Q: The target is the Gnk2-homologous domain of Arabidopsis thaliana probable cysteine-rich repeat secretory protein 6.

Its sequence is: DSPATFSYSQNDSLSYPQFYNQTLPGKLDELILKAPSSFSSPVPYFVEDKEHVTQVEGSYDLEAMAQCSPDLDPSSCTVCLGLVVEKFSECCSQSRWARIHFPKCLLRYDISAL

The starting antibody Fv is: VH: QVQLQESGPGLVKPSETLSLTCTVSGFSVDGAFLHWVRQAPGKGLEWLGVIRNYRITHYNTPFTSRLTISVDTSKNQFSLKLSSVTAADTAVYYCARLILLPLDHWGQGTLVTVSS VL: EIVLTQSPDFQSVTPKEKVTITCRASQSGVSLAHWYQQKPDQSPKLLIKHTWTLFSGIPSRFSGSGSGTDFTLTINSLEAEDAATYYCQQIPGFRTTFGQGTKLEIK

The two are predicted to dock like this:
Amino acid sequence: DSPATFSYSQNDSLSYPQFYNQTLPGKLDELILKAPSSFSSPVPYFVEDKEHVTQVEGSYDLEAMAQCSPDLDPSSCTVCLGLVVEKFSECCSQSRWARIHFPKCLLRYDISAL
Amino acid sequence: QVQLQESGPGLVKPSETLSLTCTVSGFSVDGAFLHWVRQAPGKGLEWLGVIRNYRITHYNTPFTSRLTISVDTSKNQFSLKLSSVTAADTAVYYCARLILLPLDHWGQGTLVTVSS
Amino acid sequence: EIVLTQSPDFQSVTPKEKVTITCRASQSGVSLAHWYQQKPDQSPKLLIKHTWTLFSGIPSRFSGSGSGTDFTLTINSLEAEDAATYYCQQIPGFRTTFGQGTKLEIK
């Protein structure tokens, strides 16, 4: 119930500095800023995106999603996703995939290299 | 280490276009949320706009008709153009980066004076 | 459009006092609040992110709180170097807005 649960890939030596320091945080910001305003969509507070990225580091697919429980109001969704962002910064900012679940909201992403 | 640095002319004549460049190091402009904020002498912070790549661009409402923000990934820079300036556009201009919701790094600011 | 209104605009304070600055949003439920400190002739510096989280390197006498439309920055036991202007900020839907600022001076 109250504790966050999370899992994430243990890092290996992949050198993707632009992805980890910029592309991934930027994508998460997009989703987190959009999710509280999507309460009128068919799946309330659910946002996702898949982006094929080609950068100097390589090509990869980034999939990400964020969601709040439909019983939250937009303010509570915003607060919850802020806590998720703080957890991401602590545990997982260098992980190829992560699942960060709070009782009322979640954030997930994966990258797959070609 | 992350750094942002504004550059451009400090004096611009009325009715001309104010043009500034923010040069960044320690990160790539590609994929980052990059903001321009200004501060008139003795006044508060005023957000001008944001860009992320070529996909997301938003301008503060009073500036929609005069403001252009663009990015140049080959030079690792992003820029501001504000057309038809008046003395009311005299301010210190800051560039800043948004990461995980706050503006965590700011440039040192550059004063632009609009005067004939 | 979201307007952030800070209170007070200005306060003359004595060292060691507790200082409270408030920020009220014109709409609820749109974002977390972030707080910045700006000293004369310097760029703003992030103090509090996500309403209540101290940014790295910020002294523990600073704290943030709030929800809905009302947000607060508190300085417990003010020090002389805390004389500065403070801004709250939100970023609803990619658009940034700042409060008008609160200037603190030392008596």

A: All structures and binding effects here are computed, and none has been checked by experiment.

Q: With each chain numbered sequentially, the first trial is heavy G31N, at a glycine that grazes target Q22 and G26. What happens?

A: The variant is predicted to bind far worse than the start, which remains the template. No reliable binding arrangement emerges, so there are no contacts to interpret. In this version of CDR-H1, a side chain here may be hard to accommodate.

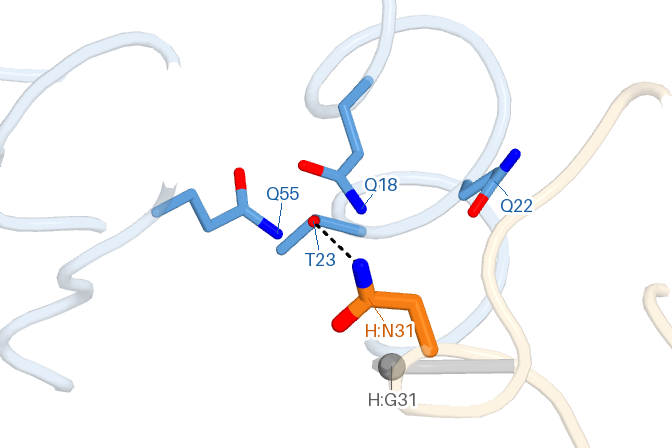
Heavy G31N is shown with the old residue gray, the new one orange, and target Q18, Q22, T23 and Q55 blue. Dashes in these pictures mark polar contacts in a single prediction; the text follows the consensus of the predictions, so the two can differ.

Q: Light T53, in CDR-L2, hydrogen-bonds to target E86 and rests against it. What does light T53S do?

A: It outperforms the template in silico and is carried forward. Serine keeps the hydrogen bond while giving up the packing. Shedding threonine's methyl group may ease the fit beside the glutamate.

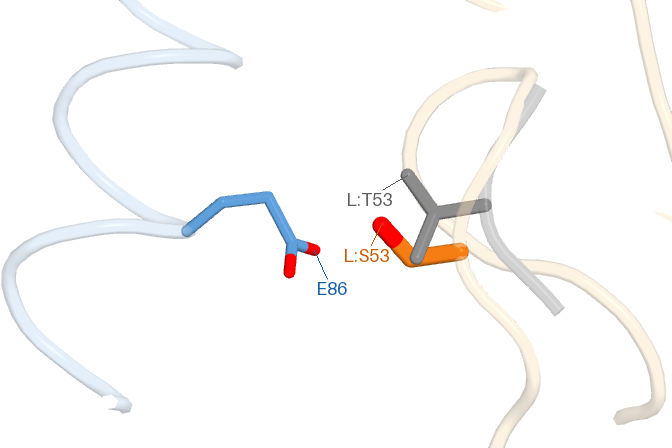
Light T53S is shown beside target E86.

Q: What about heavy I99N, in CDR-H3, where isoleucine lies against target P25?

A: Predicted binding is better, and this becomes the template. The asparagine only brushes target N21, P25 and D29, while heavy F33 gains contact with target G26. A polar side chain may suit a spot near an aspartate better than a branched hydrocarbon does.

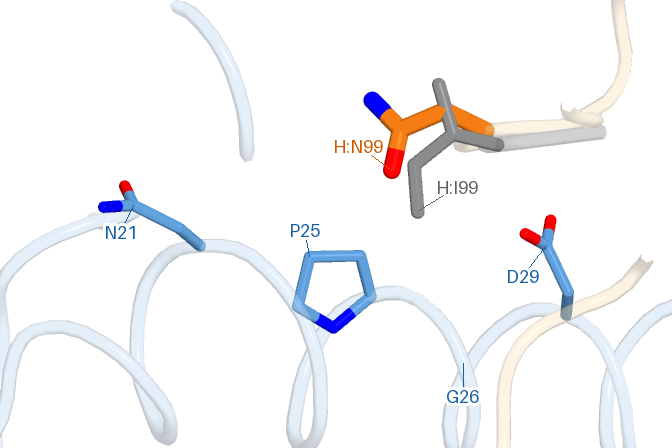
Heavy I99N appears with target N21, P25, G26 and D29.

Q: Light F94, in CDR-L3, lies across target E30, L33 and K34. How does light F94T fare?

A: It underperforms in silico. Threonine makes no lasting target contact, and heavy R52 ends up near the similarly charged target K27. The ring probably provides the reach needed to cover the leucine and the carbon stems of its charged neighbors.

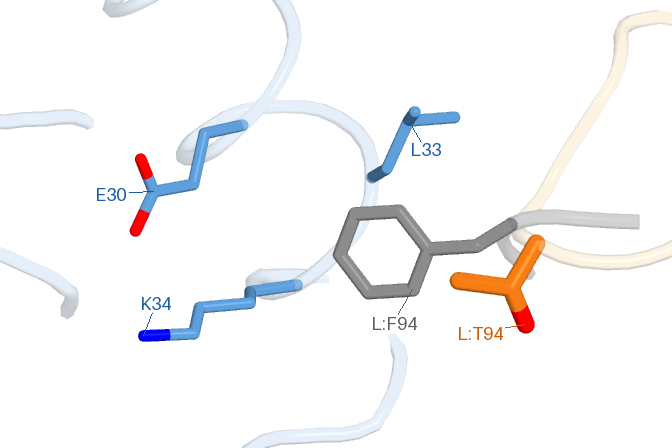
Light F94T is drawn with target E30, L33 and K34.

Q: Next door, light G93 just brushes target L33. What comes of light G93M?

A: It is predicted to bind much worse, and the complex has no dependable geometry. Methionine might crowd the interface, or the loop may need a backbone shape that glycine adopts more easily.

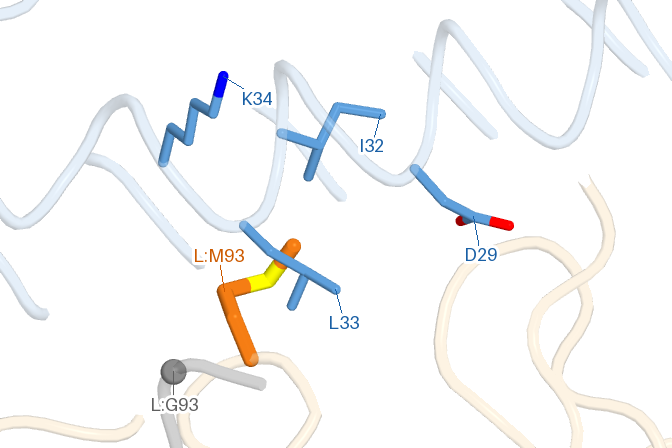
Light G93M is laid onto the template's pose near target D29, I32, L33 and K34.

Q: The next trial is heavy F33R/light H50N. Heavy F33 touches target G26, D29, E30 and L33, while light H50 touches target V85 and hydrogen-bonds to E86. What is the result?

A: The pair underperforms severely in silico, with no trustworthy placement on the target. Arginine might seem a match for the nearby acids, but losing both rings may remove too much packing surface. Neither replacement can be blamed separately.

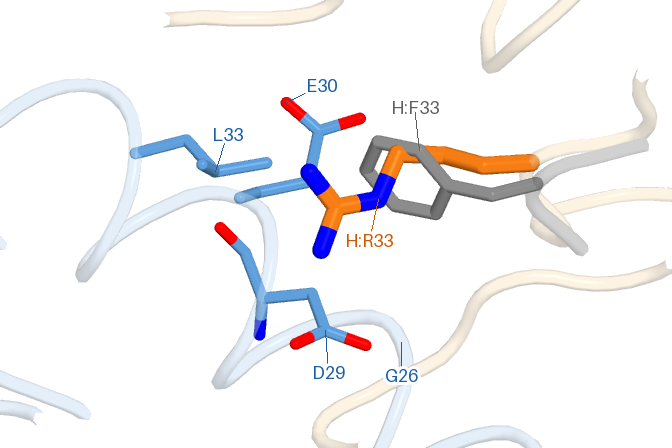
Heavy F33R is overlaid on the template's pose with target G26, D29, E30 and L33.

Q: Light S53 still hydrogen-bonds to target E86. What does light S53A show?

A: Predicted binding is about the same, so serine stays. Alanine rests against target E86 without the hydrogen bond. Since serine beats threonine and alanine matches serine, small size seems to matter more here than the hydroxyl.

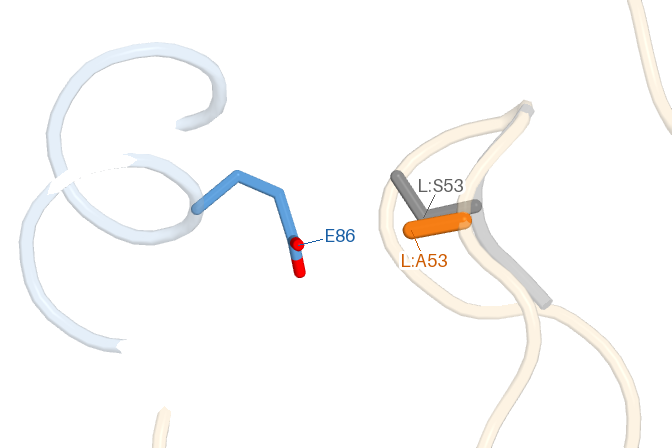
Light S53A appears next to target E86.

Q: Heavy L98, in CDR-H3, sits against target D29. And heavy L98R?

A: That variant is predicted to bind far worse. The arginine does form a salt bridge with target D29, but heavy F33 loses contact with target L33. Stripping water from a bulky charged group may cost more than the bridge returns, particularly at an aspartate that already has hydrogen-bond partners in the CDR-H3 backbone.

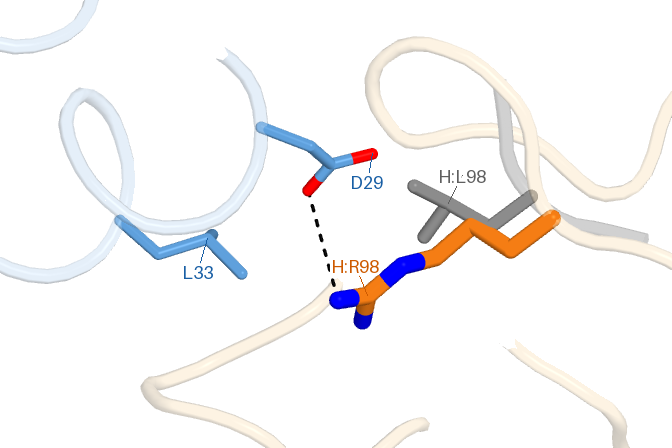
Heavy L98R is shown with target D29 and L33.

Q: How about heavy G31N/A32R? Both old residues skim target Q22, and the glycine also skims target G26.

A: Together they outperform the template in silico, and both are kept. Heavy N31 rests on target Q22. Heavy R32 hydrogen-bonds to the backbone of target N21 and Q22 and to the Q22 side chain, and lies along Q22 and P25. Heavy R97 also bonds to target Q22, while the backbones of heavy S28 and D30 release it, and heavy I56 meets target E30.

Arginine's long stem and multiple donors plausibly suit this polar stretch of helix. Heavy G31N alone fares very poorly, so its effect appears to depend on context. Without heavy A32R on its own, the gain belongs to the pair.

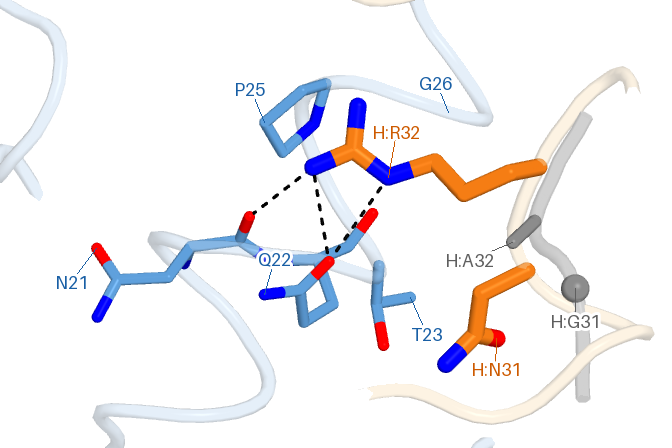
Heavy G31N/A32R is drawn with target N21, Q22, T23, P25 and G26.

Q: Heavy L34, in CDR-H1, has no stable contact with the target. Does heavy L34N make a difference?

A: It underperforms by a wide margin in silico. Asparagine makes no stable contact either, and the shifts elsewhere, such as heavy L101 leaving target V85, offer no clear explanation. This position usually faces the antibody core, where a polar group could unsettle the loop.

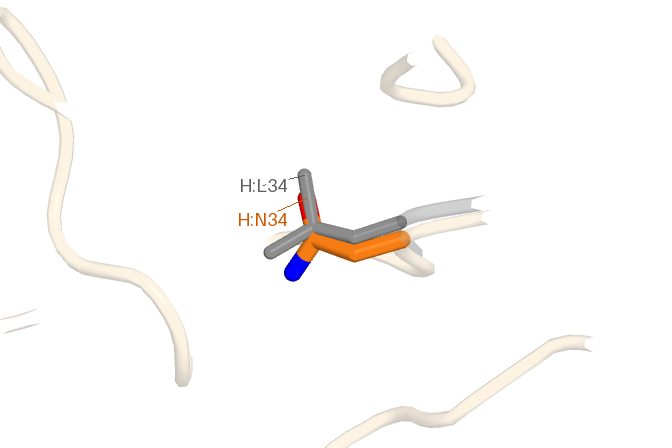
Heavy L34N is shown with no target residue close enough to draw.

Q: Light V30, in CDR-L1, grazes target S75, T78 and V79. What follows from light V30P?

A: The variant performs on a par with the template in silico and is not adopted. Proline settles against target T78, light S31 hydrogen-bonds to target S75, and light L32 moves from target G82 and L83 to T78 and V79. The gains and losses seem to cancel.

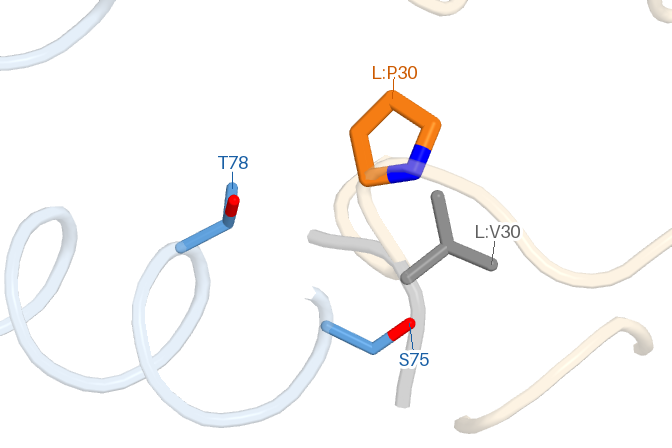
Light V30P appears with target S75 and T78.

Q: And heavy N53L, at a CDR-H2 asparagine with no consistent target contact?

A: Predicted binding is essentially unchanged, and the template stands. Leucine reaches target G26, K27 and E30, but heavy I56 loses target E30, and heavy N31 trades packing against target Q22 for a hydrogen bond to T23. The new contacts may simply substitute for old ones.

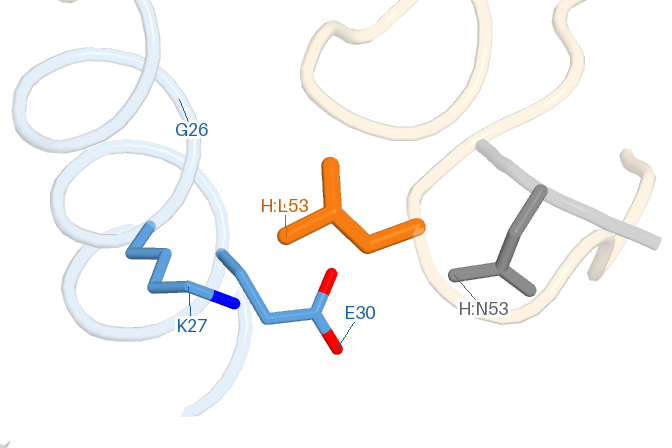
Heavy N53L is shown near target G26, K27 and E30, with the old binder laid onto the new pose.

Q: Heavy L100 nestles among target P25, V85 and F88, and its backbone hydrogen-bonds to target D29. What does heavy L100T do?

A: It is predicted to bind much worse. Threonine keeps the backbone bond and touches target V85, but no longer packs against P25 or F88. It is probably too short and polar to fill this hydrophobic patch between the target's helices.

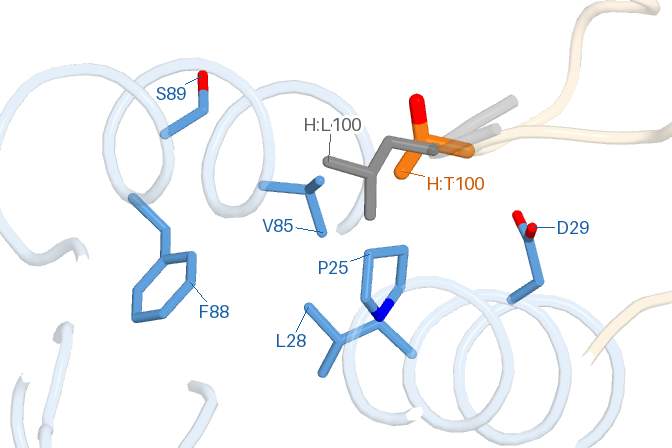
Heavy L100T is drawn among target P25, L28, D29, V85, F88 and S89.

Q: What about light V30L/L32I? The valine skims target S75, T78 and V79, and the leucine contacts target G82 and L83.

A: This combination underperforms in silico. Light L30 packs against target S75 and T78, but light I32 keeps only target G82, and heavy L101 loses target V85. The lost hydrophobic contacts may outweigh the new ones, though the two replacements cannot be separated.

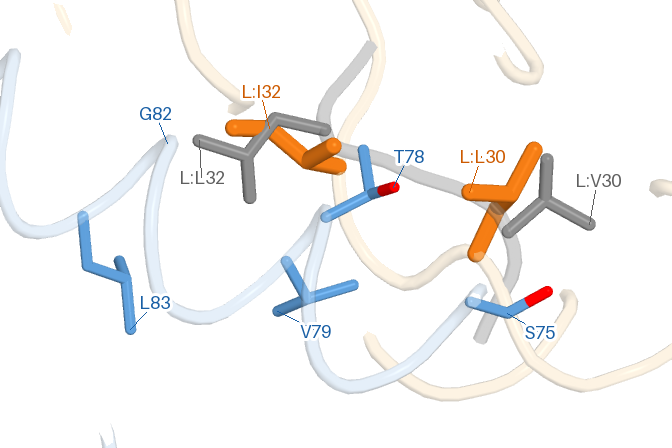
Light V30L/L32I appears with target S75, T78, V79, G82 and L83.

Q: Heavy N99 makes only glancing contact with target P25 and D29. How does heavy N99V compare?

A: Predicted binding is far worse. Valine grazes the same residues, but heavy F27 and N31 lose their packing against target Q22, and heavy R32 comes off target P25. Both isoleucine and valine trail asparagine, suggesting that a hydrophobic side chain branched next to the backbone alters how the loops sit.

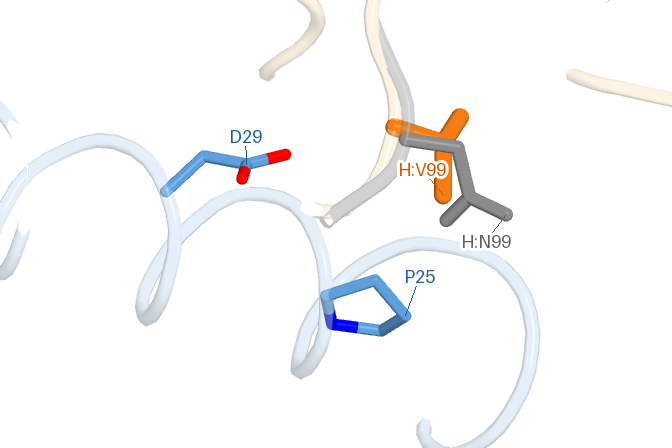
Heavy N99V is shown beside target P25 and D29.

Q: Light P92, in CDR-L3, has no persistent target contact. What happens with light P92D?

A: It roughly ties the template in silico, so proline stays. Aspartate also makes no lasting contact. Elsewhere, light K49 gains a salt bridge to target E86 while light L32 loses target L83 and heavy L101 loses target V85, possibly an even exchange.

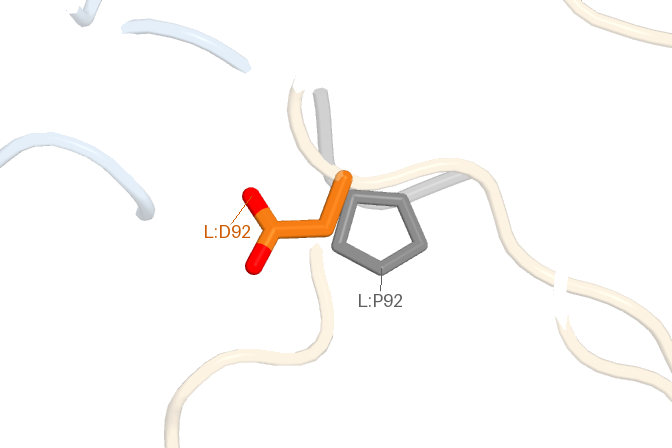
Light P92D is shown without target residues, as none lies near enough.

Q: Heavy R32 engages target N21, Q22 and P25, and heavy R52 forms a salt bridge with target E30 close to target K27. What does heavy R32G/R52V give?

A: It underperforms drastically in silico and yields no credible bound structure. Any relief from repulsion near target K27 is presumably outweighed by losing the hydrogen bonds and salt bridge, but each arginine's share is unknown.

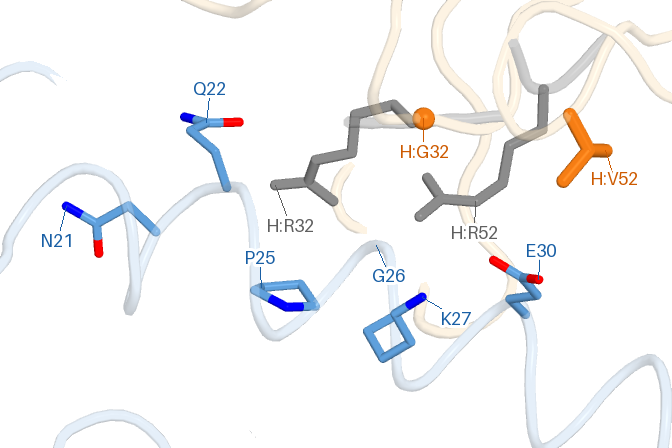
Heavy R32G/R52V is laid onto the template's pose with target N21, Q22, P25, G26, K27 and E30.

Q: Which design comes out best overall?

A: The one carrying heavy G31N/A32R/I99N and light T53S. It is predicted to bind far better than the start, and its interface is modeled with confidence.

Its sequence is: VH: QVQLQESGPGLVKPSETLSLTCTVSGFSVDNRFLHWVRQAPGKGLEWLGVIRNYRITHYNTPFTSRLTISVDTSKNQFSLKLSSVTAADTAVYYCARLNLLPLDHWGQGTLVTVSS VL: EIVLTQSPDFQSVTPKEKVTITCRASQSGVSLAHWYQQKPDQSPKLLIKHTWSLFSGIPSRFSGSGSGTDFTLTINSLEAEDAATYYCQQIPGFRTTFGQGTKLEIK

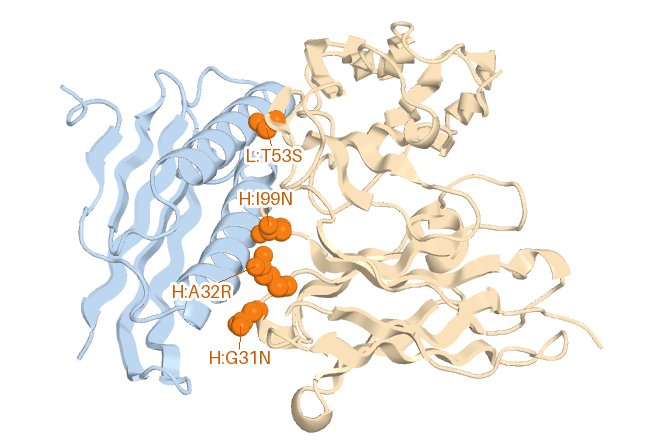
The whole final complex shows the target in pale blue and the binder in pale orange, with side chains that differ from the start as orange spheres.

Q: What does this target want from a binder?

A: The predictions favor a hydrophobic center with polar contacts around it. Heavy L100 fills the patch at target P25, V85 and F88, heavy L101 covers target I32 and V85, and both backbones hydrogen-bond to target D29, which heavy L98 flanks. The rings of heavy F33 and light F94 cover the area around target L33, while light L32, W52 and H50 line the other helix at target G82, L83 and E86.

Around that center, they favor heavy N31 together with R32 at target Q22, asparagine over isoleucine or valine at heavy 99, and a small serine or alanine at light 53 beside target E86. The best design also retains the salt bridge from heavy R52 to target E30.

They argue against threonine at heavy 100 or light 94, arginine at heavy 98 despite its salt bridge, bulk at light G93, and a polar replacement for heavy L34. Extra contacts from light 30 or heavy 53 bring no predicted gain, apparently because others are lost in return.